The target is a core-binding (CB) domain-containing protein from Aphanomyces astaci.

Target sequence: MAPATILQRQDTSLEDIIDSCLADSTKERYESGLRQIIKWIHVTGGTHLLKDDGTVDLRVFQYDNFVQFIVWVYQHTPVKVGTMSGYRAALRWYYKLEDVAMPVEYEI

Starting nanobody, numbered sequentially: EVQLVESGGGLVQPGGSLRLSCTTSTSLSDLSYVGWYRQAPGKQRELVASIFGDGDTNYADSMKGRFTISRDNARNTVFLEMNNLTTEDTAVYYCNAIRPLPSGGYDEYWGQGTQVTVSS

Here is the predicted structure of the unmutated complex.
């Protein structure tokens, strides 16, 4: 009785658990990318690019700031090819989360 | 202007240890970032370790567990302790620092470097 009930719930919810873990992993990667941008802002003194709660202010943060961040990453970290696309994806997610239109410069 | 003076380099046998020092001419509280970089002959400069103004540290993956970055605010000095050294660690080691400006932007400083040679 109890073993069969448990197995049925586990079988049904296992795929939900796997999908939740994959979504959480993707969200964590995006959040990590945003934390690196915020760290760079503090290192370079660009705190005007932040809201009072310490998150990126998308009405002030422009594509030129993103390019400056990417240049800094390539100069100061051992990260490899694909770094720009990963950070762009994290910002695209954040624009969507904040309901702000993403500037067209990011598409080039 | 901030001056950075590296010291502690030299010749060491494989498996040995060294401690590098980067002494700054300003208070460490003025610096948002201090990083140790290295450049071996024929290779690009690479990050070894860094310490941020808030005390957070970062290490290149190949250095984790062997190298430790730390600071002594009283002496305006950032240290790199290097353990279990191999010949692949032979390089010139450079100190880098970033000072944010009140007006926005920042100044970036590099030391002249100190040679580390790992050889039997």
């Amino acid at each position: 009785m109890a073993p069969a009930t448990i197995l049925q719930r586990q079988d049904t919810s296992l795929e939900d658990i796997i999908d939740s873990c994959l979504a959480d992993s993707t969200k964590e990667r995006y959040e990590s990318g945003l934390r690196q941008i915020i760290k760079w802002i503090h290192v370079t003194g660009g705190t005007h690019l932040l809201k009072d709660d310490g998150t990126v202010d998308l009405r002030v943060f422009q594509y030129d700031n993103f390019v400056q961040f990417i240049v800094w990453v390539y100069q100061h970290t051992p990260v490899k090819v694909g770094t720009m696309s990963g950070y762009r994806a994290a910002l695209r997610w954040y624009y969507k989360l904040e309901d702000v239109a993403m500037p067209v410069e990011y598409e080039i | 202007e901030v001056q950075l003076v590296e010291s502690g380099g030299g010749l060491v046998q494989p498996g040995g240890s060294l401690r590098l020092s980067c002494t700054t001419s300003t208070s460490l509280s003025d610096l948002s970032y201090v990083g140790w970089y290295r450049q071996a002959p024929g290779k690009q400069r690479e990050l070894v370790a860094s310490i941020f103004g808030d005390g957070d540290t970062n290490y290149a993956d190949s250095m984790k567990g062997r190298f430790t970055i730390s600071r002594d605010n009283a002496r305006n000095t950032v240290f790199l302790e290097m353990n279990n050294l191999t010949t692949e660690d032979t390089a010139v080691y450079y100190c880098n620092a970033i000072r944010p400006l009140p007006s926005g932007g920042y100044d970036e400083y590099w030391g002249q470097g100190t040679q580390v040679t790992v050889s039997s």

All structures and binding changes here are computed predictions, not measurements.

## Trial 1

Q: The binder's Phe52 rests against the target's Lys39 and Val43, and its Ile98 against Val43. Could mutating phenylalanine 52 to leucine and isoleucine 98 to tryptophan boost affinity?

A: No, predicted binding falls sharply, with no reliable placement of the binder. Leucine may cover too little or tryptophan crowd the site; their effects cannot be separated.

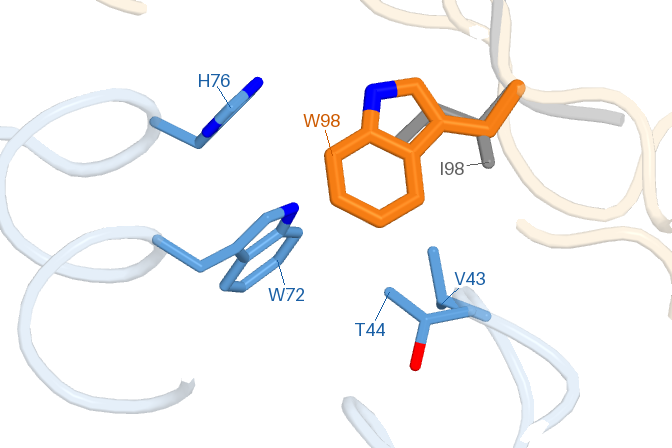
Isoleucine 98 to tryptophan, overlaid on the parent pose, with the old side chain gray, the new orange, and target Val43, Thr44, Trp72 and His76 blue. Only one of the repeated predictions is pictured each time, with dashes for its possible hydrogen bonds; a bond that most other predictions lack is treated as absent in the text.

## Trial 2

Q: Binder Asp54 forms a salt bridge with target Lys39, and binder Tyr106 touches target Thr44. Should I prioritize aspartate 54 to tyrosine with tyrosine 106 to isoleucine?

A: No, expected binding drops, and the new contacts are uncertain. Losing either the charge pair or the aromatic contact could be responsible.

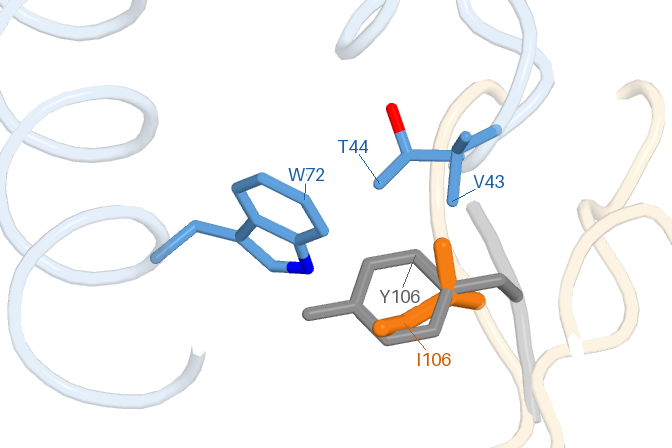
Tyrosine 106 to isoleucine, overlaid on the parent pose, with target Val43, Thr44 and Trp72.

## Trial 3

Q: Binder Ser32 lies against target Val43 and hydrogen-bonds to its backbone. Does serine 32 to arginine bind worse than the parent sequence?

A: Yes, it is predicted to be much worse, with no dependable pose. Arginine is probably too long to reproduce that close hydrogen bond.

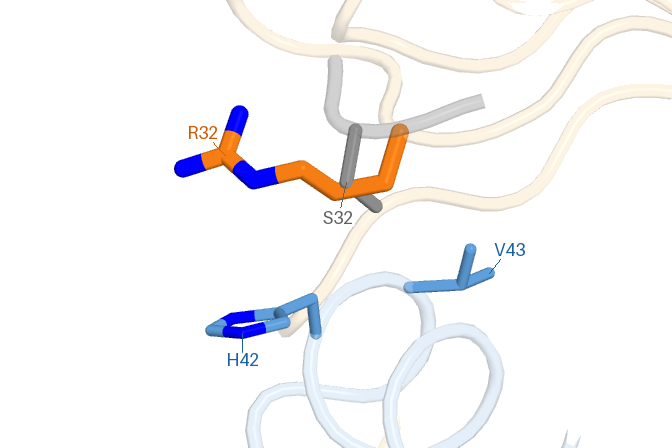
Serine 32 to arginine, with target His42 and Val43.

## Trial 4

Q: Binder Glu108 hydrogen-bonds to target His76. Does glutamate 108 to leucine strengthen binding?

A: No, modelled binding is far weaker and the arrangement unclear. Leucine's side chain cannot hydrogen-bond, which plausibly explains the loss.

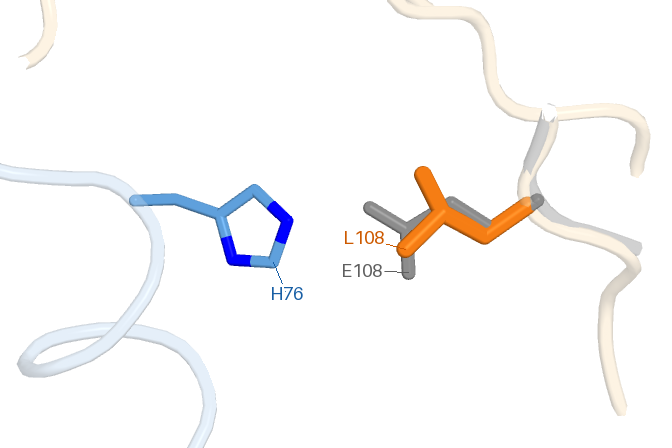
Glutamate 108 to leucine, overlaid on the parent pose, with target His76.

## Trial 5

Q: Could glutamate 108 to alanine, at the same binder position facing target His76, boost affinity?

A: No, predicted binding is greatly reduced, and the pose is unresolved. With both small and larger nonpolar replacements faring poorly, the missing carboxylate seems more important than size.

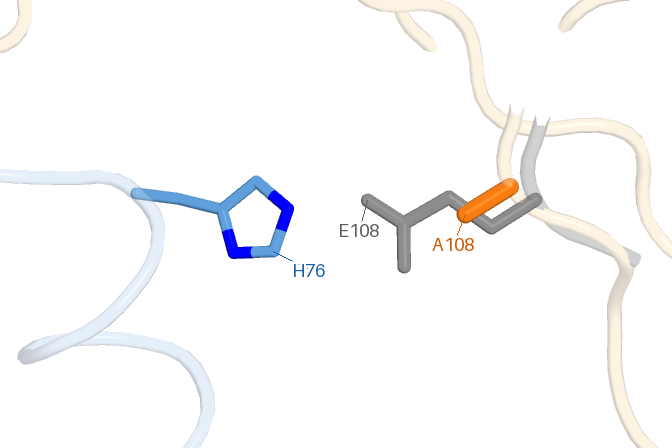
Glutamate 108 to alanine, with target His76.

## Trial 6

Q: Binder Tyr106 leans on target Thr44. Should I prioritize tyrosine 106 to phenylalanine?

A: No, predicted binding drops steeply, leaving no trustworthy pose. The hydroxyl appears to matter, though the contacts do not show why.

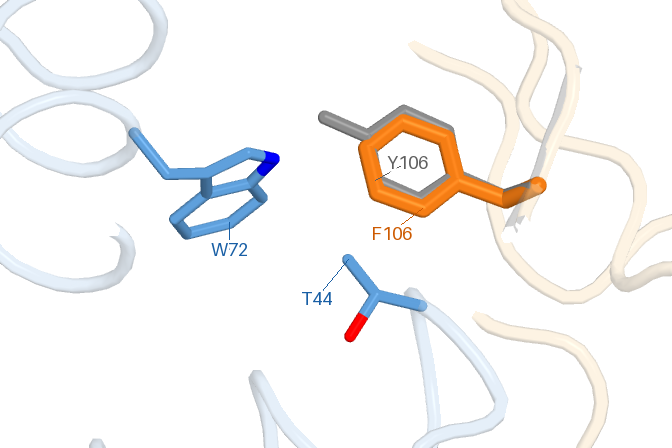
Tyrosine 106 to phenylalanine, overlaid on the parent pose, with target Thr44 and Trp72.

## Trial 7

Q: Leu101, in the binder's CDR3 loop, has no consistent target contact. Is leucine 101 to glycine worse than the parent sequence?

A: No, it is predicted to bind better and becomes the parent sequence. Backbone-to-backbone hydrogen bonds now join binder Gly101 to target Thr44 and binder Gly104 to target Gly45. Glycine's flexibility probably lets the loop settle against this helix end.

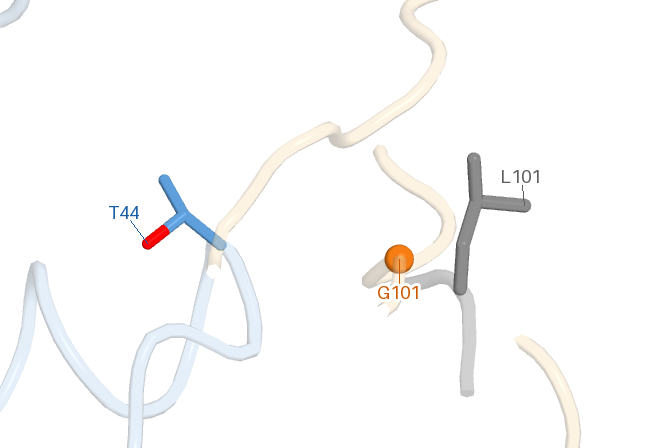
Leucine 101 to glycine, with target Thr44.

## Trial 8

Q: Binder Phe52 touches target Lys39 and Val43, while binder Gly104 hydrogen-bonds to target Gly45. Does phenylalanine 52 to lysine with glycine 104 to arginine strengthen binding?

A: No, computed binding weakens greatly, and no clear pose emerges. Lysine may repel target Lys39, arginine may distort the loop, or both.

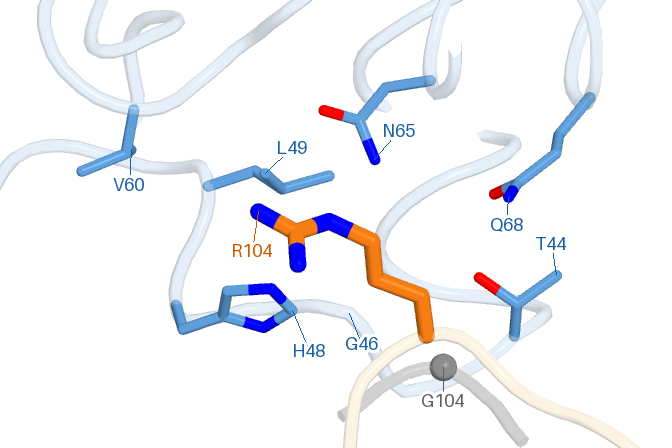
Glycine 104 to arginine, overlaid on the parent pose, with target residues including Thr44, His48 and Gln68.

## Trial 9

Q: Binder Asp56 forms a salt bridge with target Lys39, and binder Gly104 pairs with the backbone of target Gly45. Could aspartate 56 to glutamate with glycine 104 to lysine boost affinity?

A: No, binding is expected to decline. Glu56 keeps the bridge and binder Pro100 gains contact with target Thr44, but Lys104 loses the backbone bond and only grazes target Gln68. That suggests position 104 as the cause without isolating it.

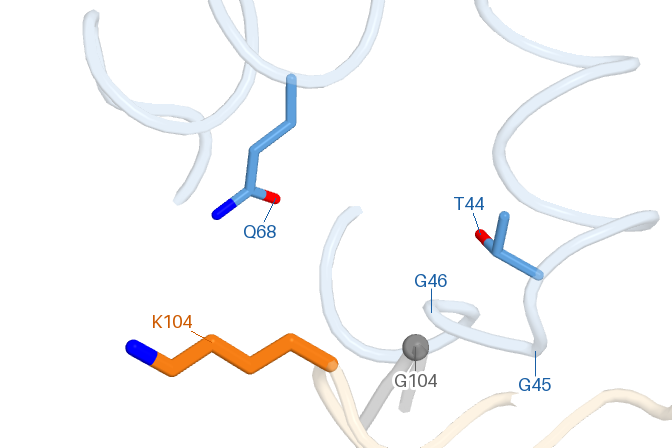
Glycine 104 to lysine, with target Thr44, Gly45, Gly46 and Gln68.

## Trial 10

Q: Binder Ile98 sits against target Val43 and Trp72. Should I prioritize isoleucine 98 to arginine?

A: No, predicted binding falls heavily and the binder's placement is uncertain. A long, charged side chain probably suits this hydrophobic patch poorly.

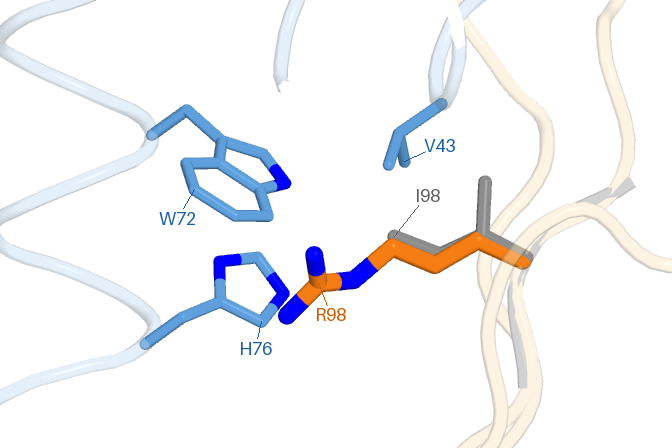
Isoleucine 98 to arginine, overlaid on the parent pose, with target Val43, Trp72 and His76.

## Trial 11

Q: Binder Asp54 pairs with target Lys39, and binder Gly101 with the backbone of target Thr44. Is aspartate 54 to glutamine with glycine 101 to glutamine worse than the parent sequence?

A: Yes, modelled binding is far worse, without a reliable pose. Lost charge, lost loop flexibility or both could explain it.

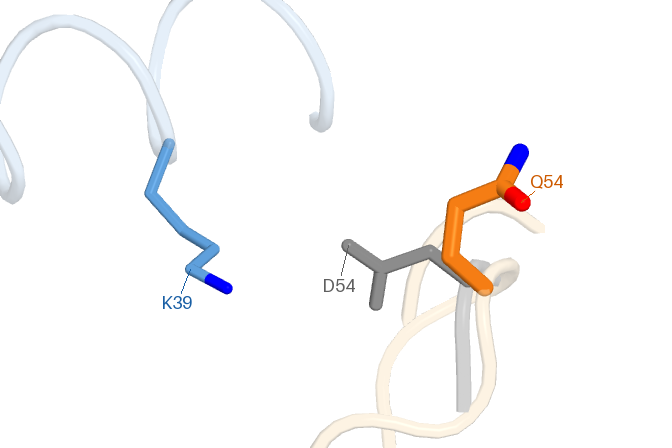
Aspartate 54 to glutamine, overlaid on the parent pose, with target Lys39.

## Trial 12

Q: Binder Ser103 brushes target Gly45, Gly46 and His48. Does serine 103 to arginine strengthen binding?

A: Yes, predicted binding strengthens, and the mutation joins the parent sequence. Arg103 lies against target His48, probably helped by its longer reach.

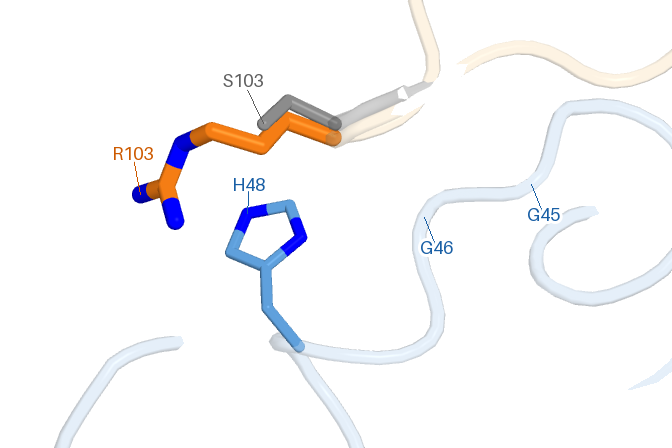
Serine 103 to arginine, with target Gly45, Gly46 and His48.

## Trial 13

Q: Binder Arg103 contacts target His48. Could arginine 103 to glutamine boost affinity?

A: No, expected binding stays about level, so arginine remains. Gln103 also rests on His48, suggesting that reach matters more than charge.

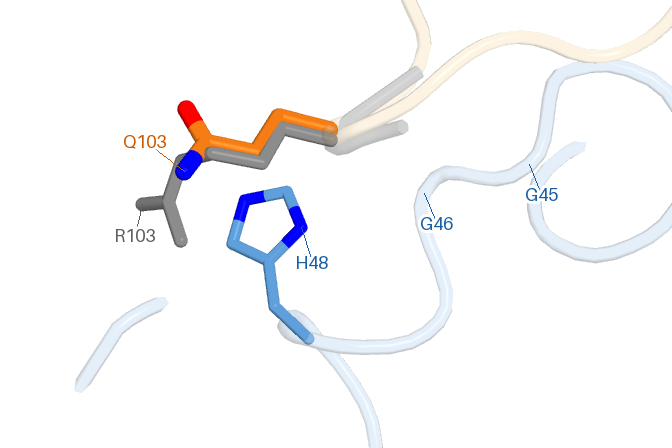
Arginine 103 to glutamine, with target Gly45, Gly46 and His48.

## Trial 14

Q: Binder Ile98 touches target Val43. Should I prioritize isoleucine 98 to phenylalanine?

A: No, computed binding falls sharply. The binder docks differently, with Phe98 against target His42. The ring probably fits the original site poorly, so being hydrophobic seems insufficient.

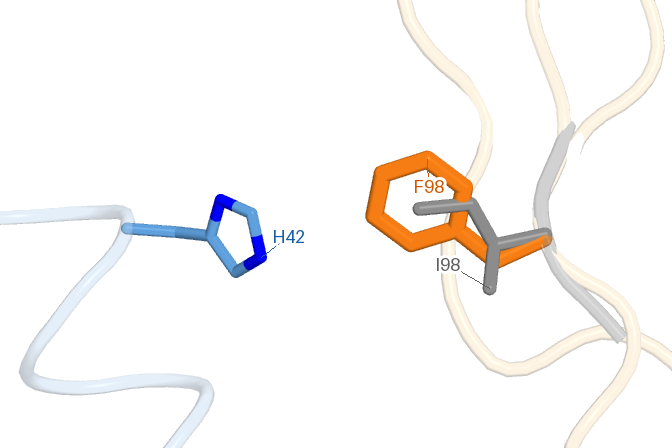
Isoleucine 98 to phenylalanine, with target His42 and the parent overlaid on the variant's pose.

## Trial 15

Q: Binder Phe52 contacts target Lys39, Val43 and Trp72, while binder Asn58 skims target Pro78. Is phenylalanine 52 to tyrosine with asparagine 58 to aspartate worse than the parent sequence?

A: No, predicted binding improves, and both mutations are kept. Tyr52 retains Lys39 and Val43 but not Trp72, Asp58 sits against Pro78, and binder Tyr37 gains a hydrogen bond to the backbone of target Gln75. This face may seat more snugly, though neither mutation can be credited alone.

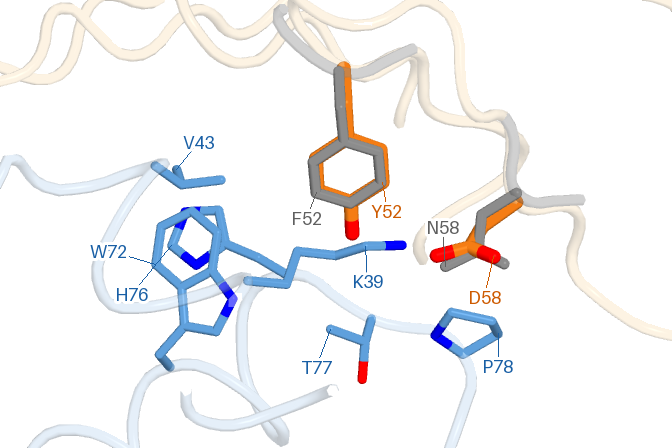
Phenylalanine 52 to tyrosine and asparagine 58 to aspartate, with target residues including Lys39, Val43, Trp72 and Pro78.

## Trial 16

Q: Binder Ser32 touches target Val43 and hydrogen-bonds to its backbone. Does serine 32 to threonine strengthen binding?

A: No, modelled binding is much weaker, with no convincing pose. Threonine keeps a hydroxyl but adds a methyl group, suggesting, as arginine does, that space here is tight.

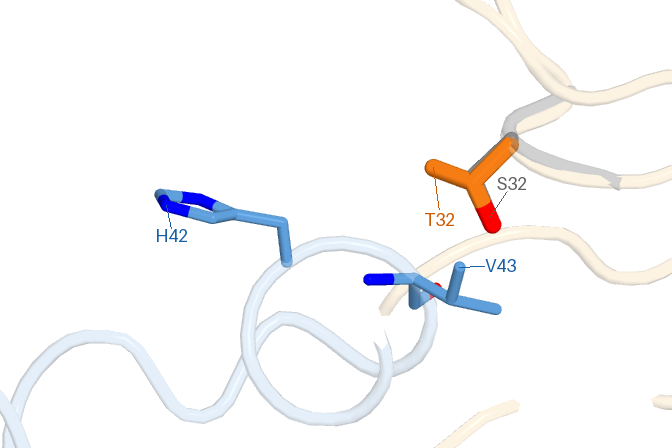
Serine 32 to threonine, overlaid on the parent pose, with target His42 and Val43.

## What this target wants

The best design combines leucine 101 to glycine, serine 103 to arginine, phenylalanine 52 to tyrosine and asparagine 58 to aspartate. Its interface is confidently modelled, and it is predicted to bind far better than the starting nanobody.

Final sequence: EVQLVESGGGLVQPGGSLRLSCTTSTSLSDLSYVGWYRQAPGKQRELVASIYGDGDTDYADSMKGRFTISRDNARNTVFLEMNNLTTEDTAVYYCNAIRPGPRGGYDEYWGQGTQVTVSS

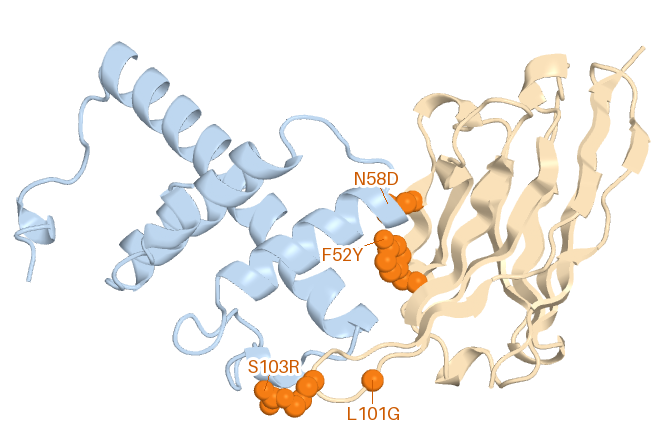
The final complex, with the target pale blue, the binder pale orange and the mutated side chains as orange spheres.

The predictions favor a close fit around target Val43, Thr44 and Trp72. On the binder, that means a small hydrogen-bonding serine at 32, an aliphatic isoleucine at 98, an aromatic ring at 52 and tyrosine, hydroxyl included, at 106. In CDR3 they favor glycines at 101 and 104 for backbone pairing with target Thr44 and Gly45, and a long side chain at 103, arginine or glutamine, to reach target His48.

They also favor keeping binder Glu108 opposite target His76 and an acidic residue opposite target Lys39, supplied in the final model by Asp56. Binder Tyr33, Tyr37, Leu47 and Asp58 cover the target from Gln75 to Pro78, though none is tested alone.

The predictions argue against enlarging binder position 32, placing a ring or positive charge at 98, making 108 nonpolar, and assuming that a conservative mutation is harmless.